The target was a LuxR C-terminal-related transcriptional regulator from Aeromonas, possibly just one domain of it.

Target sequence: MLGHRYIGPAVKVLLANAGLAHHDNINPLTAKESEVVRLLASGMSVTQVADNLHRSVKTISTQKKSAMIRLGITSDSALFDYAKSSGLC

The starting design was a 68-residue minibinder: SSEFDFGLSFRTFLYMYDLMNRELAGVDPDERVDVLFSALREAKARGLSDEDAIELNKAKIAAFKAAR

Predicted complex (target, then binder):
Amino acid sequence: MLGHRYIGPAVKVLLANAGLAHHDNINPLTAKESEVVRLLASGMSVTQVADNLHRSVKTISTQKKSAMIRLGITSDSALFDYAKSSGLC
Amino acid sequence: SSEFDFGLSFRTFLYMYDLMNRELAGVDPDERVDVLFSALREAKARGLSDEDAIELNKAKIAAFKAAR
């Protein structure tokens, strides 16, 4: 069963449109998470991102995981699609 | 992703991660992550519930702050 609230499907669309209309949509990711997602979406591996940012692979993997959880995304392809559509890369 | 399976819900992981980042905001990311992993590893080893894992994480953060 879908967990959607049925009291506001039209309201959900209006809220999404209002967010887009403001030009400064709230980014649900932290600055560090956004940085990681941007570099991964550009084609870097986790190891390459770790080298680029001077962080451990463990740290980059954790930041990627937190970003995916925060976005409700379970695949790398969906994460890359998010980065493209949201303007991070 | 299996390296981050500590027997806790995703919601609990994110809560602990966000708490760490808020409480240790000025600390190097690698050091913050090490504190988080110390709590995650111990919680798994002891079979702690999500609630007890959160309390362990709070204790680890407090100990880290006291040592600095």
């Amino acid at each position: 069963m879908l967990g959607h609230r049925y009291i506001g499907p039209a309201v959900k669309v209006l809220l999404a449109n209002a967010g887009l209309a403001h030009h400064d949509n709230i980014n649900p990711l932290t600055a560090k998470e956004s940085e990681v997602v941007r570099l991964l979406a550009s084609g870097m591996s986790v190891t390459q991102v770790a080298d680029n940012l001077h962080r451990s692979v463990k740290t980059i993997s954790t930041q990627k995981k937190s970003a995916m959880i925060r976005l409700g995304i379970t695949s790398d392809s969906a994460l890359f699609d998010y980065a493209k559509s949201s303007g991070l890369c | 992703s299996s390296e981050f399976d500590f027997g806790l819900s995703f919601r609990t992981f994110l809560y602990m991660y966000d708490l760490m980042n808020r409480e240790l905001a000025g600390v190097d990311p690698d050091e913050r992550v090490d504190v988080l992993f110390s709590a995650l590893r111990e919680a798994k080893a002891r079979g702690l519930s999500d609630e007890d894992a959160i309390e362990l994480n709070k204790a680890k953060i407090a100990a880290f702050k006291a040592a600095r």

The site was mostly helical and rich in positive charge. The target's Lys58, Lys65 and Arg70 lay around Ser61, Thr62, Ser66 and the hydrophobic Ile69, with Arg55 and Ser56 in an adjoining loop. All structures and effects came from computation, not from experiment. Each variant was made from the best design so far, the parent, and compared with it.

We began with L14R, in the binder's first helix, where leucine packed against the target's Ser66, Ile69 and Arg70. The variant was predicted to bind less strongly than the parent. It had no reliable pose, perhaps because a positive charge suited neither greasy Ile69 nor positive Arg70.

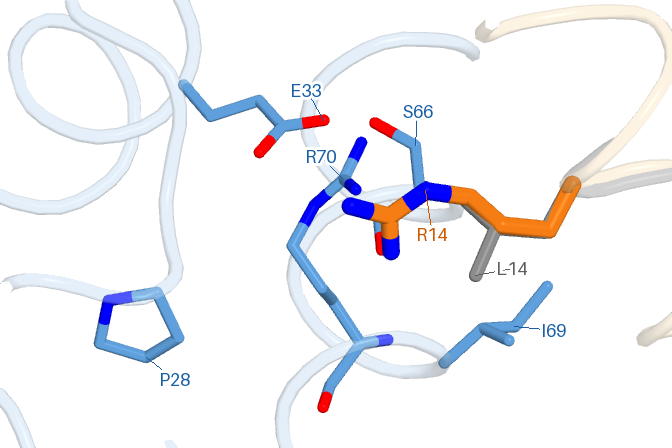
L14R overlaid on the parent's pose near target Ser66, Ile69 and Arg70, with the old side chain gray, the new one orange and target residues blue. Here and below, any dashes link polar atoms that lie close in one sampled model; only those that persist from model to model count as bonds in the text.

Next came E3V with F13E. Glu3, in the binder's opening loop, grazed the target's Ser61, while Phe13, in the first helix, rested on Ile69. One would expect this variant to bind about as tightly as the parent, which was kept. Neither new residue held a steady contact, but the binder's Asp28 gained a salt bridge to Arg55. Either the old contacts mattered little or gains and losses cancelled.

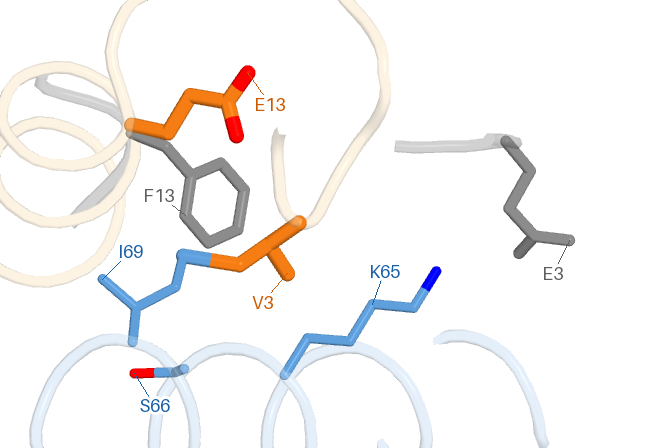
F13E and E3V, with target Lys65, Ser66 and Ile69.

Y17L replaced a first-helix tyrosine that lay against the target's Thr62 and Ser66. Taken on its own, it appeared to disfavor binding in the model. The binder could not be placed with confidence; leucine may have lacked the reach and flat face to cover those small residues.

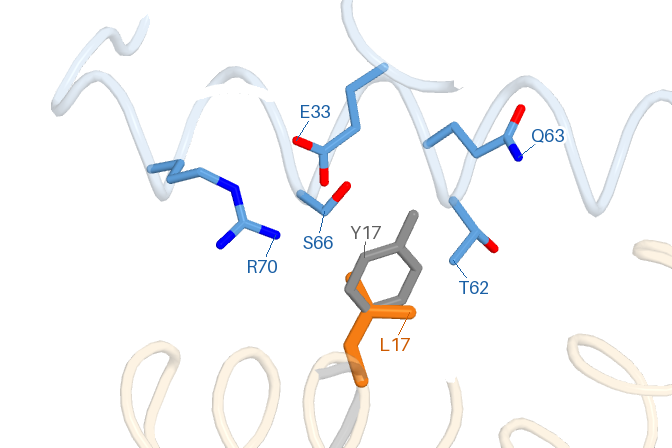
Y17L overlaid near target Thr62 and Ser66.

F4Q was paired with P29V. The binder's loop residue Phe4 packed on the target's Ser61, Thr62 and Lys65, and Pro29, in the second helix, touched Arg55. Predicted affinity sank below the parent's. The pose became uncertain, and losing either the aromatic ring or proline's rigidity could have been responsible.

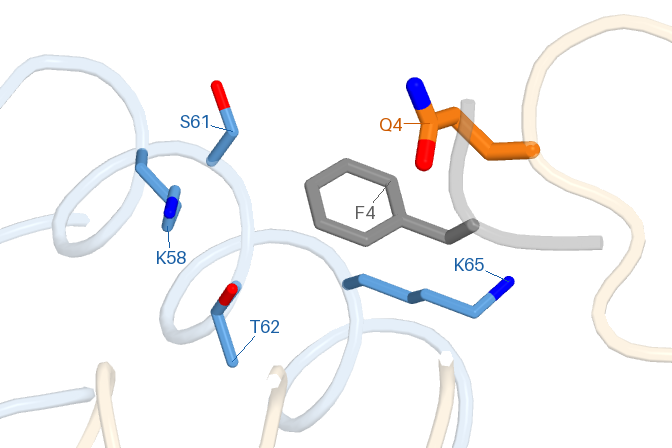
F4Q overlaid near target Ser61, Thr62 and Lys65.

Then came E3Q with D30L. Glu3 only brushed the target's Ser61, whereas Asp30, in the second helix, packed on Arg55 and Ser56 and hydrogen-bonded to Thr59 and to Ser56, including its backbone. With these mutations, binding would probably be compromised. No dependable pose emerged. Leucine's side chain cannot make those hydrogen bonds, which made D30L the likelier cause, though it was not tested alone.

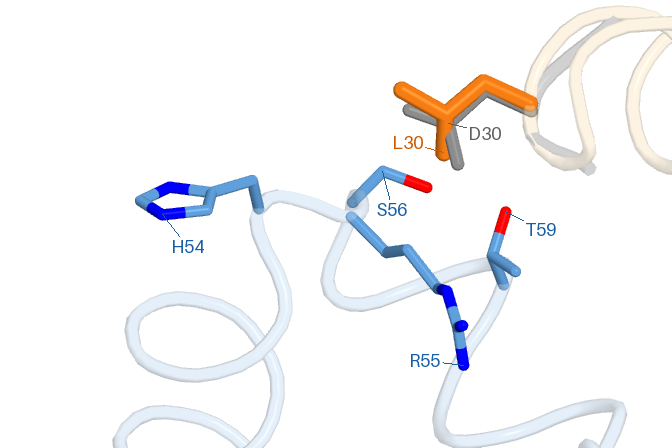
D30L overlaid near target Arg55, Ser56 and Thr59.

D18N changed a first-helix aspartate that formed a salt bridge with the target's Arg70. Introducing it decreased the computed affinity. The binder's placement was left in doubt, and since asparagine is nearly the same shape, the missing charge was the likely reason.

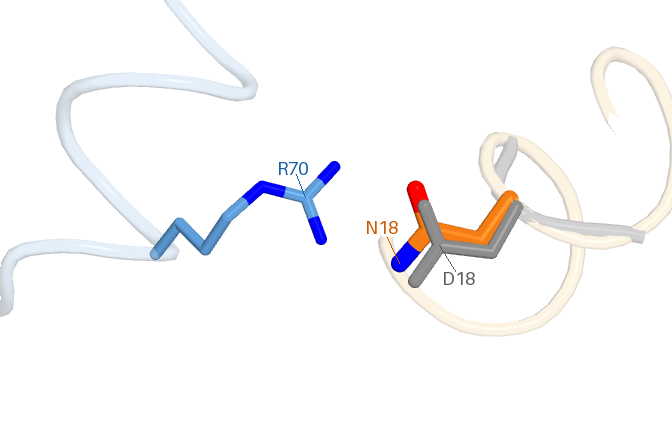
D18N overlaid near target Arg70.

E3R with F4R altered the binder's loop, where Glu3 skimmed the target's Ser61 and Phe4 covered Ser61, Thr62 and Lys65. This variant was predicted to bind less strongly than the parent. It found no convincing pose, possibly because the added positive charge faced an already positive surface.

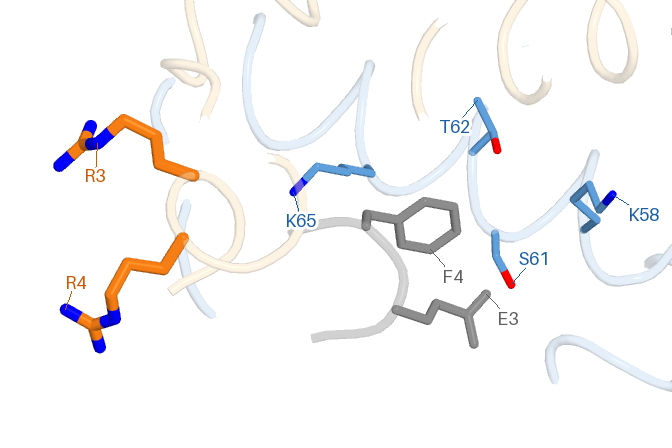
F4R and E3R overlaid near target Lys58, Ser61, Thr62 and Lys65.

E3A with F4M replaced the same glutamate beside Ser61 and the same ring on Ser61, Thr62 and Lys65. One would expect this variant to bind more weakly than the parent. Its pose was unreliable even though methionine is hydrophobic, and the contacts did not reveal which mutation mattered.

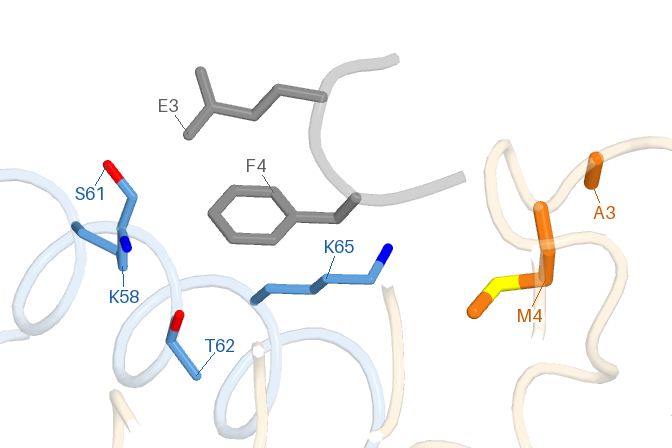
F4M and E3A overlaid near target Ser61, Thr62 and Lys65.

Y17R returned to the binder's tyrosine over the target's Thr62 and Ser66. By itself, it appeared to disfavor binding in the prediction. The model could not settle on a pose. Arginine had length where leucine did not, suggesting that the ring itself mattered.

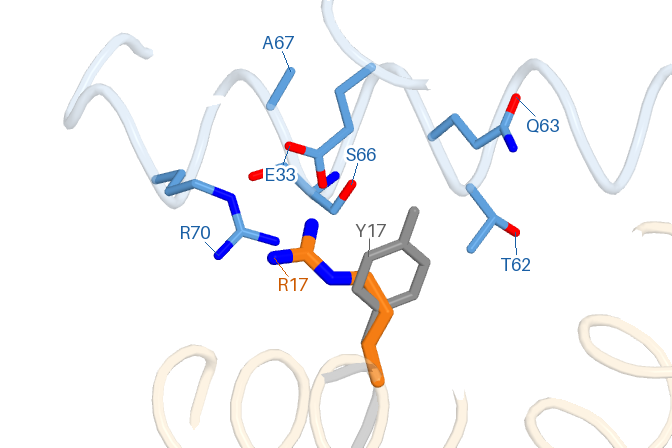
Y17R overlaid near target Thr62, Ser66 and Arg70.

R41A changed a second-helix arginine that sat close to the target's Lys58, positive against positive. Predicted affinity rose far above the parent's, and this variant became the new parent. Ala41 made no steady contact, so the gain probably came from removing repulsion at a lysine that the binder's Asp34 already paired with. The binder's Asp28 also picked up a salt bridge to Arg55.

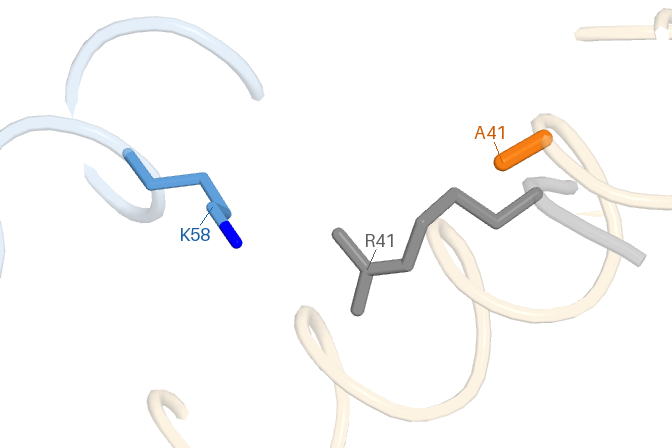
R41A, with target Lys58.

On this parent, D18N was tried again, at the aspartate paired with the target's Arg70. If it were made, binding would probably be severely compromised. Once more there was no trustworthy pose, so relief near Lys58 apparently could not substitute for this salt bridge.

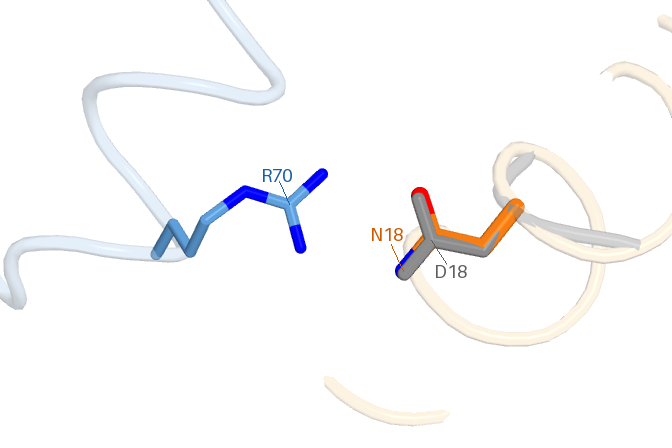
D18N overlaid on the R41A parent's pose near target Arg70.

F4K with F37S replaced two binder rings: Phe4, on the target's Ser61, Thr62 and Lys65, and second-helix Phe37, now on Lys58 and Thr62. Introducing them sharply decreased the modelled affinity. The binder had no well-defined placement. Lost packing, a new positive charge near Lys65, or both could have explained it.

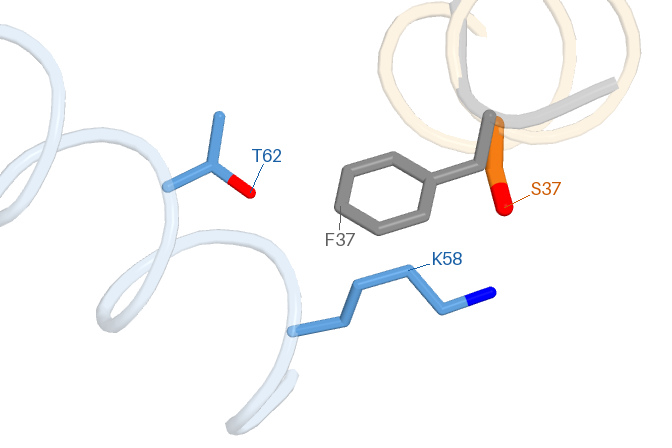
F37S overlaid near target Lys58 and Thr62.

F13L was combined with F37Q. In this parent, Phe13 lay on the target's Lys65 and Ile69, and Phe37 on Lys58 and Thr62. The variant was predicted to bind far less strongly than the parent, and its pose was uncertain. Position 13 had tolerated glutamate earlier, so suspicion fell on losing Phe37, although neither mutation was isolated.

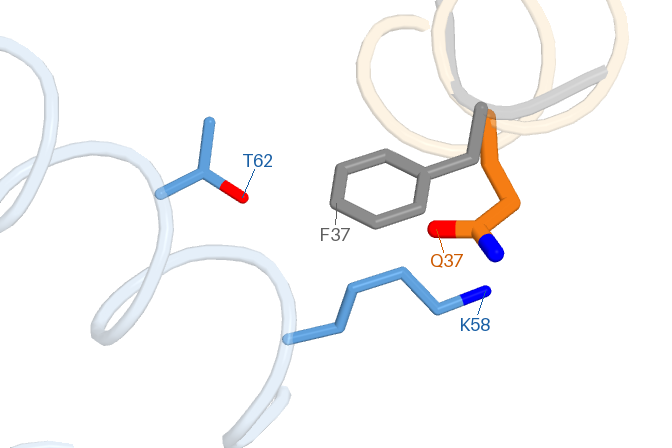
F37Q overlaid near target Lys58 and Thr62.

Y17S put a small side chain where the binder's tyrosine met the target's Thr62 and Ser66. One would expect much weaker binding than the parent's. No credible pose remained. Serine kept a hydroxyl but had little bulk, again pointing to the ring that leucine and arginine had also lacked.

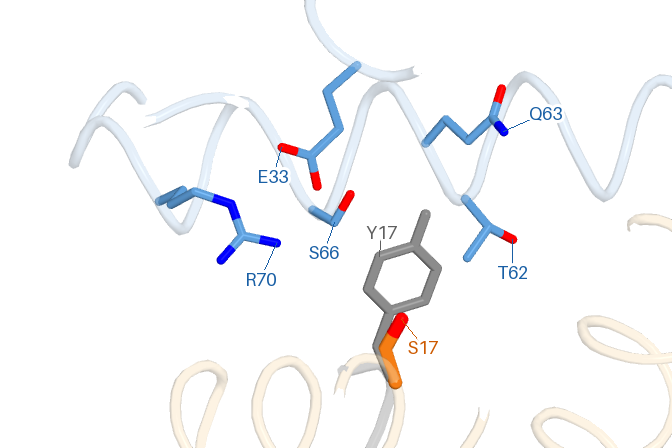
Y17S overlaid near target Thr62 and Ser66.

F10E came with P29D. Phe10, in the first helix, packed on the target's Ile69, and Pro29 on Arg55. Taken together, they appeared to favor binding in the model, and this variant became the parent. Glu10 still touched Ile69 and added a salt bridge to Lys65, while Asp29 packed against and formed salt bridges with the target's Lys32 and Arg55. There were costs: the binder's Asp28 lost its bridge to Arg55, its Asp18 lay near the target's Glu33, and its Arg32 near the target's Lys32. The new charge pairs presumably outweighed these, but neither mutation could take the credit alone.

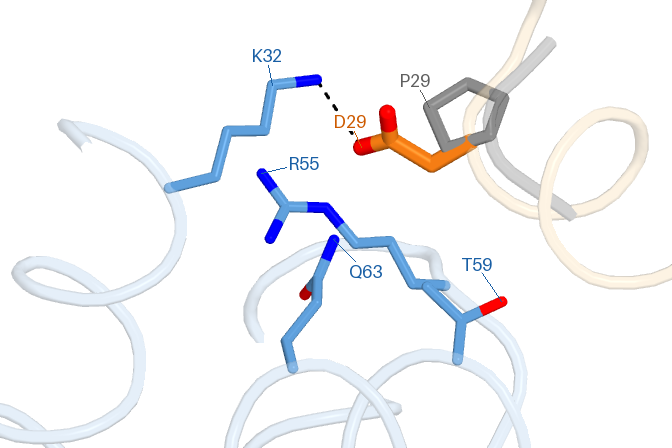
P29D, with target Lys32 and Arg55.

F4L changed the binder's loop ring on the target's Ser61, Thr62 and Lys65. Predicted affinity stayed about level with the parent's, and the parent was kept. Leu4 made no steady contact, and the binder's Glu10 lost its bridge to Lys65, so the contacts did not explain this tolerance. Phe4 was apparently dispensable here, a warning against blaming it alone for the earlier paired losses.

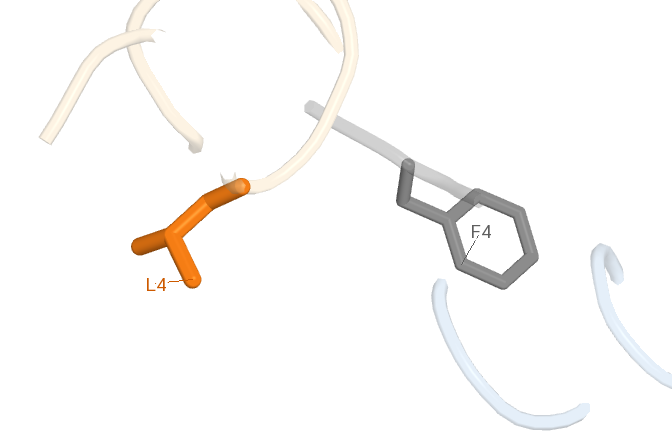
F4L, with no target residue close enough to be drawn.

The best design overall carried R41A, F10E and P29D. It had a confidently modelled interface and was predicted to bind far better than the start.

Final sequence: SSEFDFGLSERTFLYMYDLMNRELAGVDDDERVDVLFSALAEAKARGLSDEDAIELNKAKIAAFKAAR

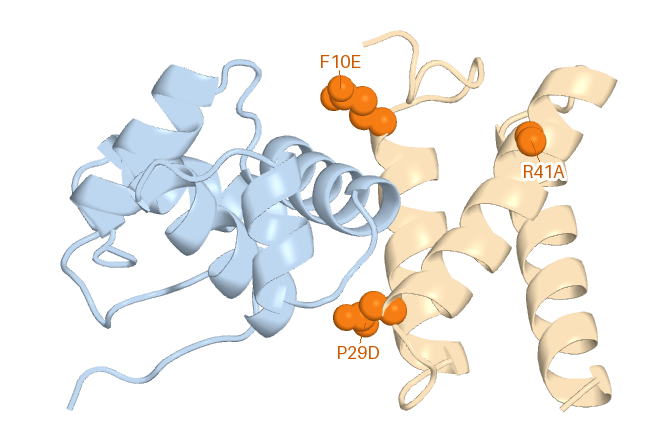
The final complex, with the target pale blue, the binder pale orange and the side chains that differ from the start as orange spheres.

So what did this target want? The predictions favored a packed center surrounded by acidic side chains. In the center, they favored the binder's Tyr17 over the target's Thr62 and Ser66, where it also hydrogen-bonded to Ser66 in the final design, and hydrophobic Leu14 against Ile69. Phe37 on Lys58 and Thr62 seemed worth keeping, on evidence from paired mutations only. Val33 packed alongside but was never varied.

Around that center, the predictions favored Asp18 facing Arg70, probably Asp30 hydrogen-bonding to Ser56 and Thr59, and, as a pair, Glu10 facing Lys65 and Asp29 facing Lys32 and Arg55. Asp34, also untested, paired with Lys58. Binder positions 3, 4 and 13 each tolerated a replacement in at least one setting, and position 41 did better small and neutral.

What the predictions argued against was removing the ring at position 17, neutralizing Asp18, and placing positive charge beside the target's lysines and arginines, above all next to Lys58.